The target is a STAS domain-containing protein from Streptomyces.

Target sequence: MAIRSTPSESPALLLLALDGELDVLNVGKLSDTVVDALEAGRRHLLVDLTGVTWCDVGSLYTLLGMRHAAIHAGGSLSLTAASDCVHEALDRVRLRGLLPFVERRGRPGDAR

Starting nanobody (VHH), numbered sequentially along the chain: EVQLVESGGGLVQAGGSLRLSCVASGIIFSSAFLAWYRQPPGNERDWVATIFRTRTFYADSVKGRFTVSRDNAKNTLYLQMNSLEPEDTATYYCWDSRYGIWGQGTLVTVSS

Predicted complex (target, then binder):
Amino acid sequence: MAIRSTPSESPALLLLALDGELDVLNVGKLSDTVVDALEAGRRHLLVDLTGVTWCDVGSLYTLLGMRHAAIHAGGSLSLTAASDCVHEALDRVRLRGLLPFVERRGRPGDAR
Amino acid sequence: EVQLVESGGGLVQAGGSLRLSCVASGIIFSSAFLAWYRQPPGNERDWVATIFRTRTFYADSVKGRFTVSRDNAKNTLYLQMNSLEPEDTATYYCWDSRYGIWGQGTLVTVSS
């Protein structure tokens, strides 16, 4: 699993894109990245999961934990888009209402 | 199979203290967001506190009165609750971000 961060003109905003498999063994790296970003003053985190080729349920629940940390810091964590396997997993375990998608500008159809 | 078991609830007078425990079986806590939630009678489940590694986060309503901690050797999450108020009356649940599971809860009743 690889994590790419995209700098933003807004100092409070960070985009994170994941590539590869997302599971309970590797999700801790993302958790560290998120908490480090919050400590550095980022408040609004957008996570792009379109590159995720496989995911387990535990890694998606860990994203919810990251969202709770962001909310506590006075910010947010939302998903911008996701692969089919992530969408299926979110629906199967009913996390879609707890891990909200936002619509990215210029990318119609990824918000479901 | 992963299980979470909360204990330490009970009846206590306002101003009193309780220490809640949450023991996990089948997993080691080390990389998870671990949290306490509470559900007051007839109300929604509210976030109370979170621990990730050494970082702790608290809802405003409990800051300064509650302390979340963990003992990795005992695979146990704790919530020390001091200066209890009747508004703290609720069923308290622990939650592990990696598995998205809740325990059965432990009832805390604070009498005035």

All structures and changes in binding described here are a computational model's predictions, not measurements.

The first variant, R55H/Y99L/G100F, has lower predicted affinity than the starting design. It replaces CDR2 Arg55, which forms a salt bridge with target Glu39, and two CDR3 residues that only graze target Tyr61. The model cannot place the variant reliably, and the loss cannot be assigned to any one change.

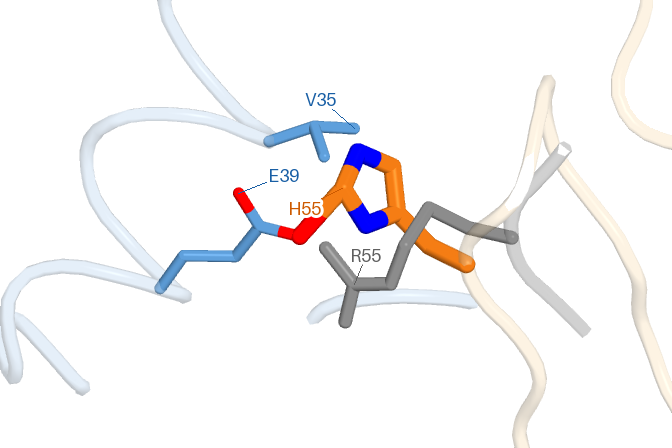
R55H is shown near target Val35 and Glu39, with the old side chain gray, the new one orange and target residues blue. These views use one predicted model apiece and draw its polar contacts as dashes; the text goes by what most predictions agree on, which may be fewer bonds.

With R55L alone, the modelled interaction gets much weaker, and no dependable pose emerges. Leucine can offer neither a charge nor a hydrogen bond to target Glu39, which suggests that this acidic site needs a polar partner.

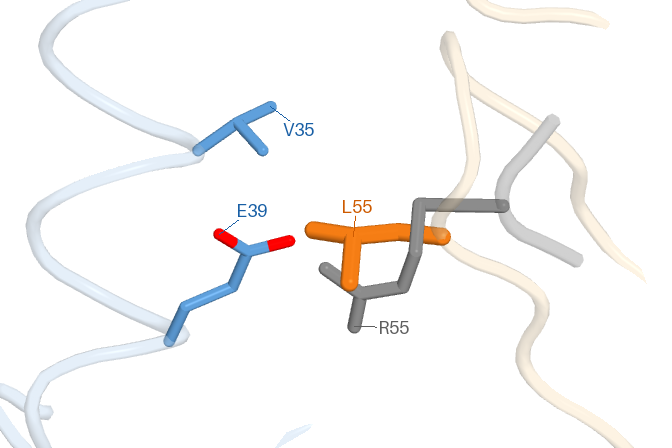
R55L is shown near target Val35 and Glu39.

F57I, in CDR2, lowers predicted affinity. Binder Phe57 has no persistent target contact in the starting design, and the variant's placement is uncertain, so the contacts do not explain the loss.

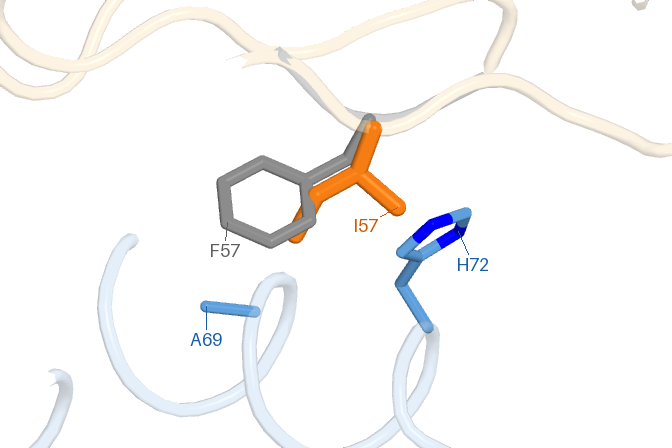
F57I is overlaid on the earlier design's pose, near target Ala69 and His72.

The double change F57G/Y58E also weakens the modelled interaction. Neither CDR2 ring touches the target consistently beforehand, and the variant has no reliable pose. The rings may support the nanobody's own surface, but that is conjecture. The starting design remains the incumbent.

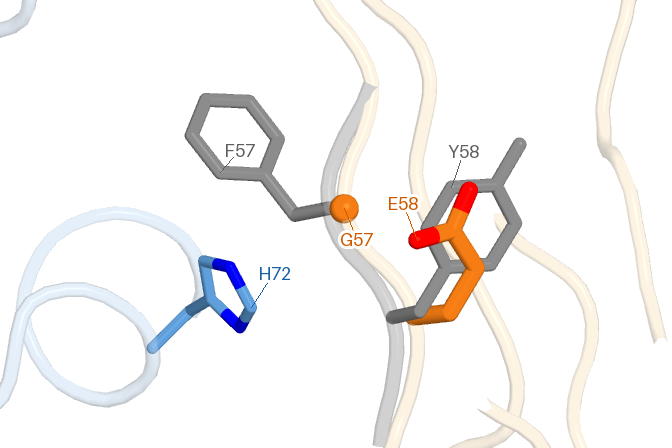
F57G/Y58E is overlaid on the earlier design's pose, near target His72.

Predicted affinity is much higher with R98Y, in CDR3. Arg98 only brushes target Val24, Val57, Gly58, Tyr61 and Thr62, whereas Tyr98 packs against Val24 and Gly58 and hydrogen-bonds to Asp56. Binder Phe29 also gains contact with Val24. A flat ring with a polar tip probably suits this largely uncharged patch better than a flexible, charged chain. The variant becomes the incumbent.

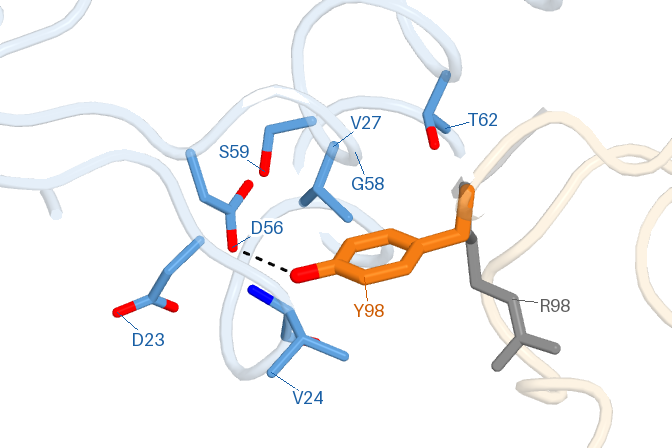
R98Y is shown with target Asp23, Val24, Val27, Asp56, Gly58, Ser59 and Thr62.

R55A/S97V/G100S makes the modelled interaction much weaker, leaving no credible pose. In the incumbent, Arg55 lies against target Val35 and pairs with Asp36 and Glu39, interactions alanine cannot reproduce. In CDR3, Ser97 makes a backbone hydrogen bond to target Thr62, which a branched valine might disturb, while Gly100 grazes Tyr61. The three effects are not separated.

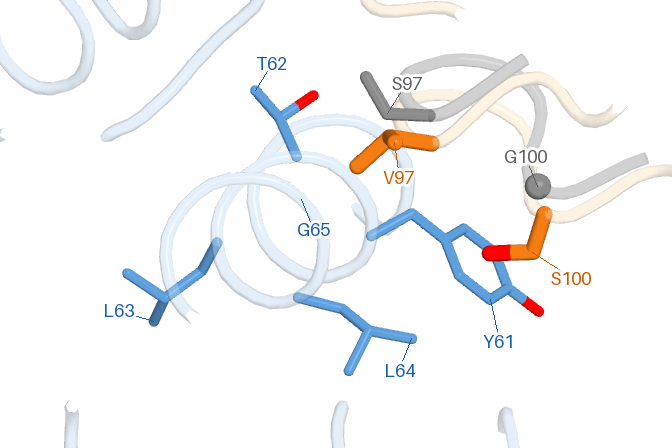
S97V and G100S are overlaid on the earlier design's pose, with target Tyr61, Thr62, Leu63, Leu64 and Gly65.

I28L/A32S/F52Y raises predicted affinity. The two CDR1 positions make no lasting target contact before or after. In CDR2, Tyr52 keeps the phenylalanine's packing against target Ser31, Asp32 and Val35, and adds hydrogen bonds to the Asp32 side chain and the backbone of Gly28 and Asp32. Binder Phe33 also reaches target Ala69. The new hydroxyl is a plausible source of the gain, although it is not tested alone. All three changes are carried forward.

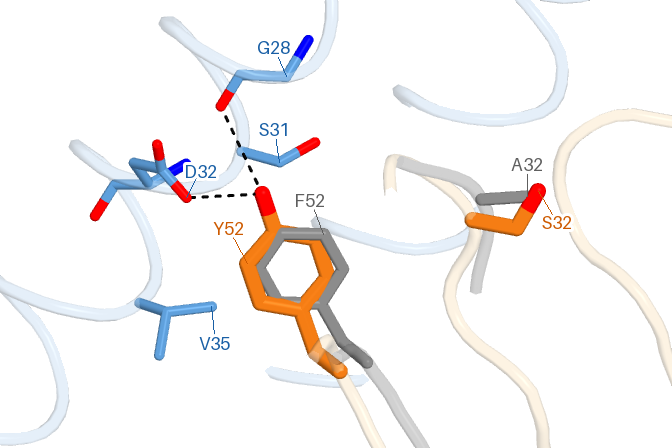
F52Y and A32S are shown with target Gly28, Ser31, Asp32 and Val35.

For Y52F/R55V/S97L, predicted affinity falls sharply and the model settles on no clear pose. The changes remove the Tyr52 hydroxyl, eliminate the salt bridge from Arg55 to target Asp36, and enlarge Ser97, which lightly touches the target helix around Thr62. Stripping polar groups from beside two target aspartates may account for part of the drop.

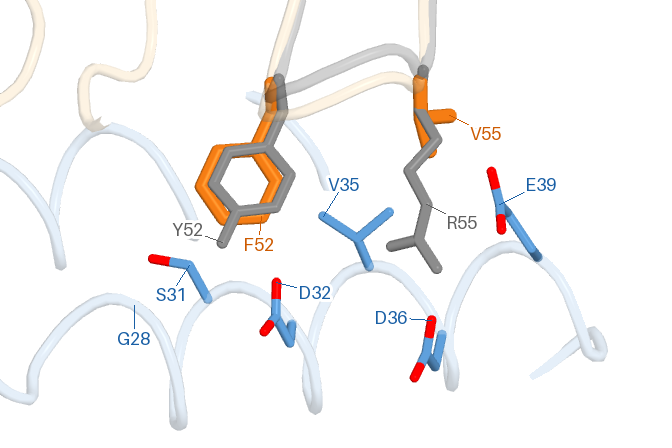
Y52F and R55V are overlaid on the earlier design's pose, with target Gly28, Ser31, Asp32, Val35, Asp36 and Glu39.

The modelled interaction is much weaker with F33Y/R53Y/F57L, and its geometry is uncertain. CDR1 Phe33 spans two target helices, touching Ser31 and Val35 on one and Thr62, Gly65, Met66 and Ala69 on the other, where an added hydroxyl may fit poorly. The variant also gives up the salt bridge from CDR2 Arg53 to target Asp32 and replaces Phe57, which skims Val35 and Glu39. Any of these could contribute.

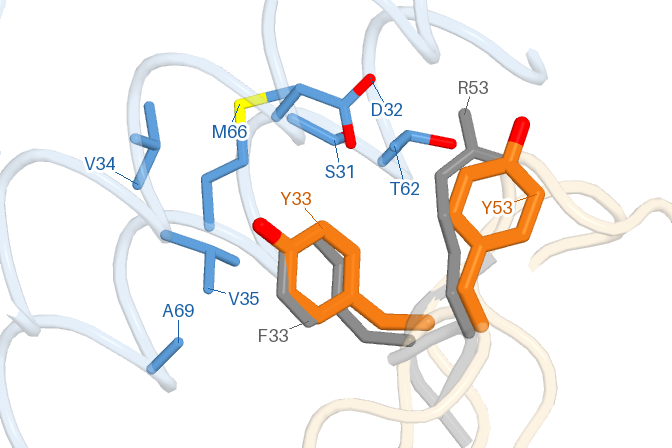
F33Y and R53Y are shown with target Ser31, Asp32, Val34, Val35, Thr62, Met66 and Ala69.

S31H/Y99D gives lower predicted affinity. Binder Ser31, in CDR1, makes glancing contacts around target Val24 and Gly28 that histidine does not keep, while Asp99 grazes target Tyr61 as the tyrosine did. Elsewhere, Tyr98 loses target Asp56 and Gly58, and Tyr52 loses its bond to the Asp32 backbone. The cost therefore appears to be indirect, arising at neighboring binder residues.

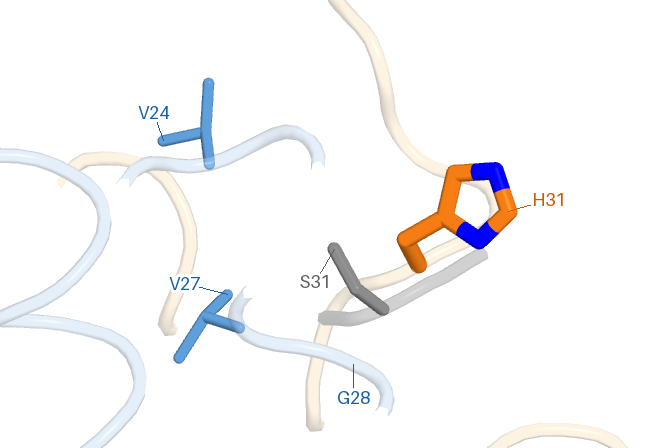
S31H is shown with target Val24, Val27 and Gly28.

F29V/F33R, both in CDR1, greatly weakens the modelled interaction, and no trustworthy pose results. Valine shortens the side chain that rests on target Val24, and arginine brings a charge to the largely nonpolar site between the helices. The latter is chemically the more suspect, but the variant does not isolate it.

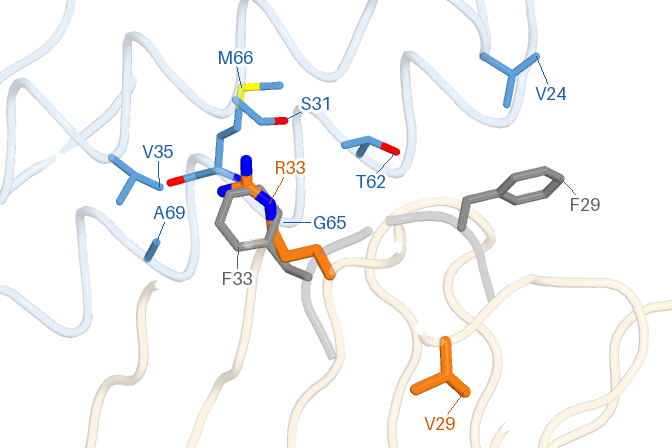
F33R and F29V are overlaid on the earlier design's pose, with target Val24, Ser31, Val35, Thr62, Gly65, Met66 and Ala69.

R55H on its own leaves predicted affinity essentially unchanged. Histidine keeps the contact with target Val35 and trades the Asp36 salt bridge for packing and a hydrogen bond with Glu39. In this background, a hydrogen-bonding side chain seems able to stand in for the arginine's charge. The incumbent keeps Arg55.

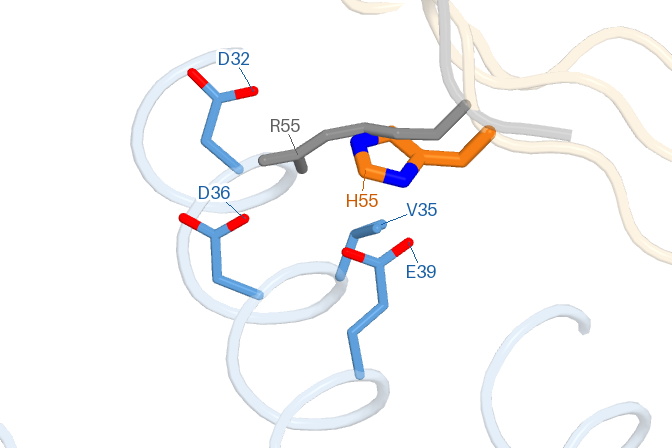
R55H is shown with target Asp32, Val35, Asp36 and Glu39.

With Y52R, predicted affinity is much lower. Arg52 forms a salt bridge with target Asp32 and retains the bond to the Gly28 backbone, but loses the Val35 packing and the bond to the Asp32 backbone. Binder Tyr98 also loses its bond to target Asp56. A new charge pair apparently does not compensate for the ring's fit against the helix.

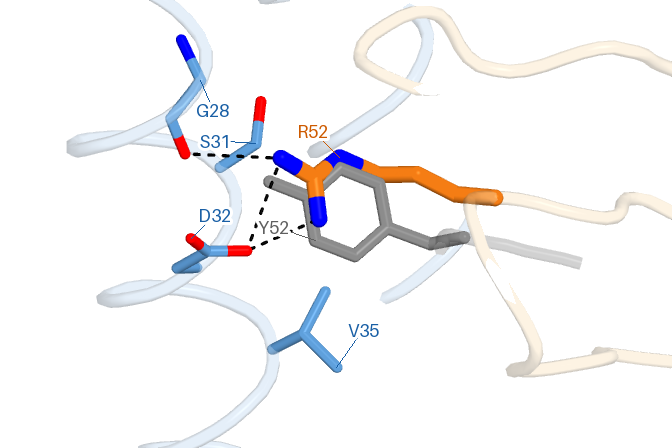
Y52R is shown with target Gly28, Ser31, Asp32 and Val35.

The modelled interaction gets much weaker for F33L/R53D/Y98R, which cannot be positioned with confidence. Leucine offers less surface between the target helices than Phe33, Asp53 puts a negative charge where arginine paired with target Asp32, and Y98R reverses an earlier gain. Each is a plausible liability.

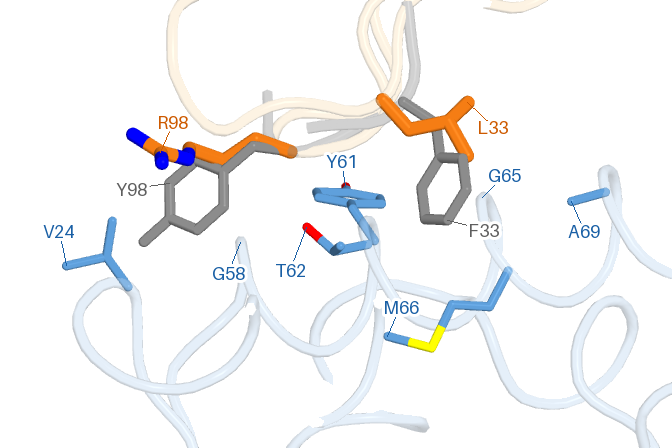
F33L and Y98R are overlaid on the earlier design's pose, with target Val24, Gly58, Tyr61, Thr62, Gly65, Met66 and Ala69.

F29K/Y99N gives much higher predicted affinity. Neither new residue has a consistent target contact, so the packing of Phe29 on target Val24 and the light touch of Tyr99 on Tyr61 both disappear. In the framework, however, Tyr37 and Trp47 now pack against target His68, and Trp47 hydrogen-bonds to it. Trp47 leaves target His72, Phe33 leaves Ala69, and Tyr52 loses its bond to the Gly28 backbone. Removing the peripheral rings may let the nanobody settle closer to His68, though the contacts explain the gain only partly. This variant becomes the incumbent.

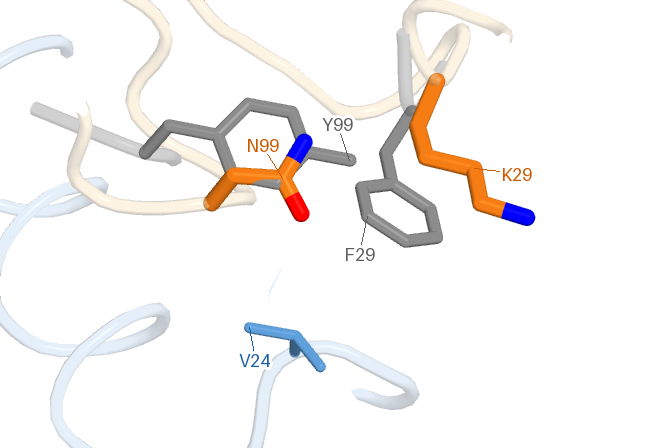
F29K and Y99N are shown with target Val24.

W95F/G100F, in CDR3, leaves the modelled interaction about as strong as before. Trp95 covers target Tyr61, Leu64, Gly65 and His68, whereas Phe95 reaches only Tyr61. Phe100 adds packing on target Val57 and Tyr61, and binder Tyr58 and Tyr98 pick up target His72 and Leu25, respectively. Against this, Tyr37 and Trp47 lose their bonds to His68, and Phe33 loses target Val35. Gains and losses appear to cancel, and the incumbent stays.

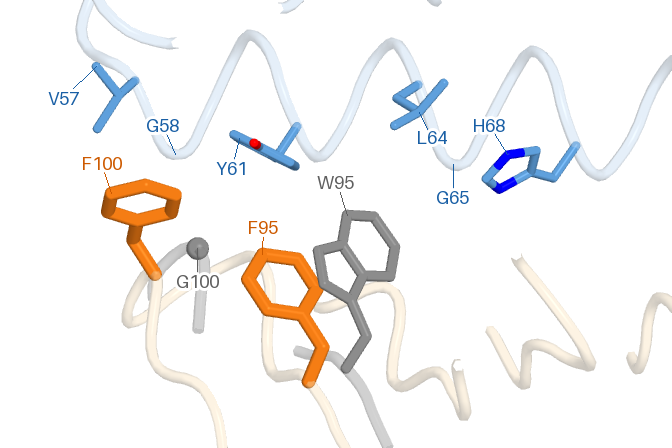
W95F/G100F is shown with target Val57, Gly58, Tyr61, Leu64, Gly65 and His68.

Predicted affinity drops steeply with A35V/F57Y. In the incumbent, Phe57 packs against target Val35, Ala69 and His72, and Tyr57 exchanges all of this for a hydrogen bond to Glu39. At binder position 35, at the end of CDR1, valine lacks even the alanine's faint contact with target His68. Binder Thr50 loses its packing on His68, and Ser97 its bond to Thr62. Either added bulk or the new hydroxyl could be shifting the interface.

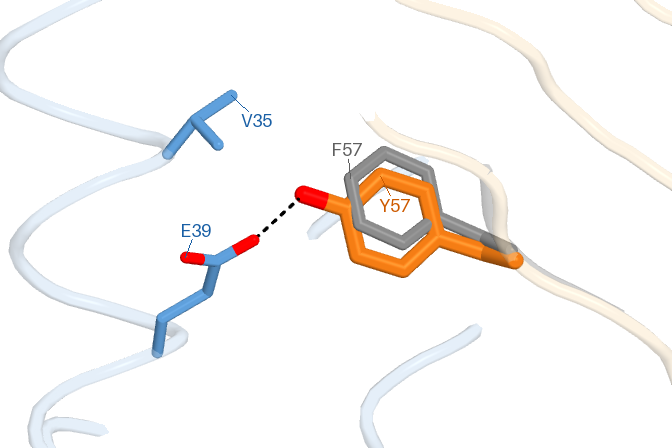
F57Y is shown with target Val35 and Glu39, with the old binder overlaid on the new pose.

A35L/Y52H makes the modelled interaction much weaker. Leu35 packs against target His68, but Trp47 loses its contacts with His68 and Ile71 and returns to His72. His52 still lies against target Ser31 and Val35 and packs on Asp32, but without the tyrosine's hydrogen bond. New contacts from Lys29 to target Val24 and from Phe33 to Ala69 do not make up the difference. Crowding near His68 and the lost bond may both matter.

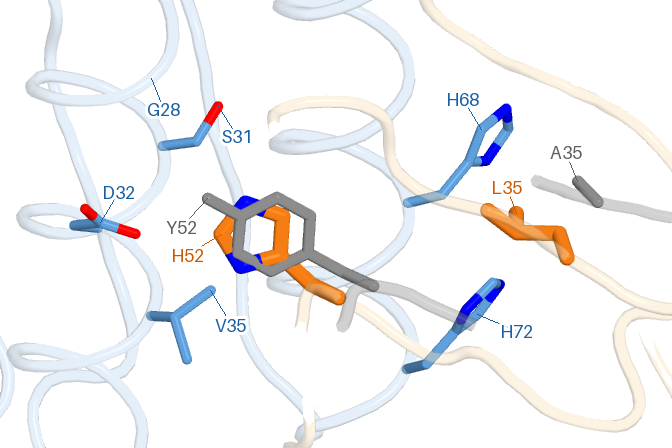
Y52H and A35L are shown with target Gly28, Ser31, Asp32, Val35, His68 and His72.

The best design overall is the incumbent, which carries I28L/F29K/A32S/F52Y/R98Y/Y99N. Its interface is modelled with confidence, and its predicted affinity is much higher than that of the starting nanobody.

Final sequence: EVQLVESGGGLVQAGGSLRLSCVASGILKSSSFLAWYRQPPGNERDWVATIYRTRTFYADSVKGRFTVSRDNAKNTLYLQMNSLEPEDTATYYCWDSYNGIWGQGTLVTVSS

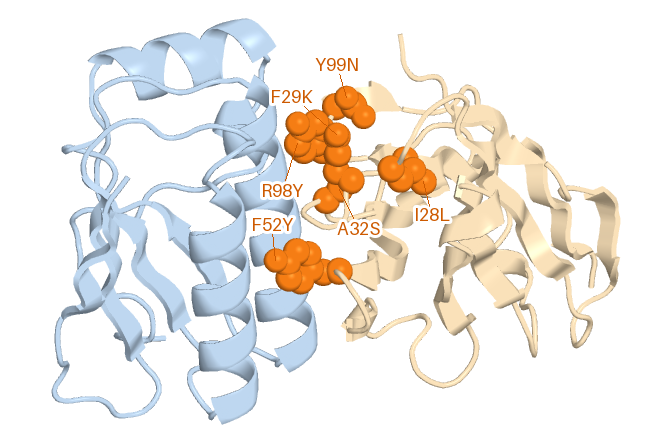
The whole final complex is shown with the target pale blue, the binder pale orange and the side chains that differ from the start as orange spheres.

Against this target, the predictions favor aromatic packing across two helices, bordered by polar partners for the acidic residues. Binder Phe33 and Phe57 cover the surface around target Val35, Met66 and Ala69, while Trp95 lies along Tyr61 to His68, beside the bond from Ser97 to Thr62. Tyrosine is preferred at position 98, against target Val24, and at position 52, where it combines packing on Val35 with a hydrogen bond to Asp32. Arg53 also pairs with Asp32, and position 55 needs a donor such as arginine or histidine for the Asp36 and Glu39 site. Binder Tyr37, Trp47 and Thr50 surround and hydrogen-bond to target His68, with Tyr58 and Lys63 engaging His72.

The predictions disfavor aliphatic residues at binder position 55, arginine at 52 or 98, and replacement of Phe57. Replacing Phe33 or Arg53 and enlarging Ala35 or Ser97 also accompany weaker modelled binding, although only in combination with other changes. At peripheral positions 29 and 99, the polar pair of lysine and asparagine is favored over the original rings, even though neither holds a steady contact with the target.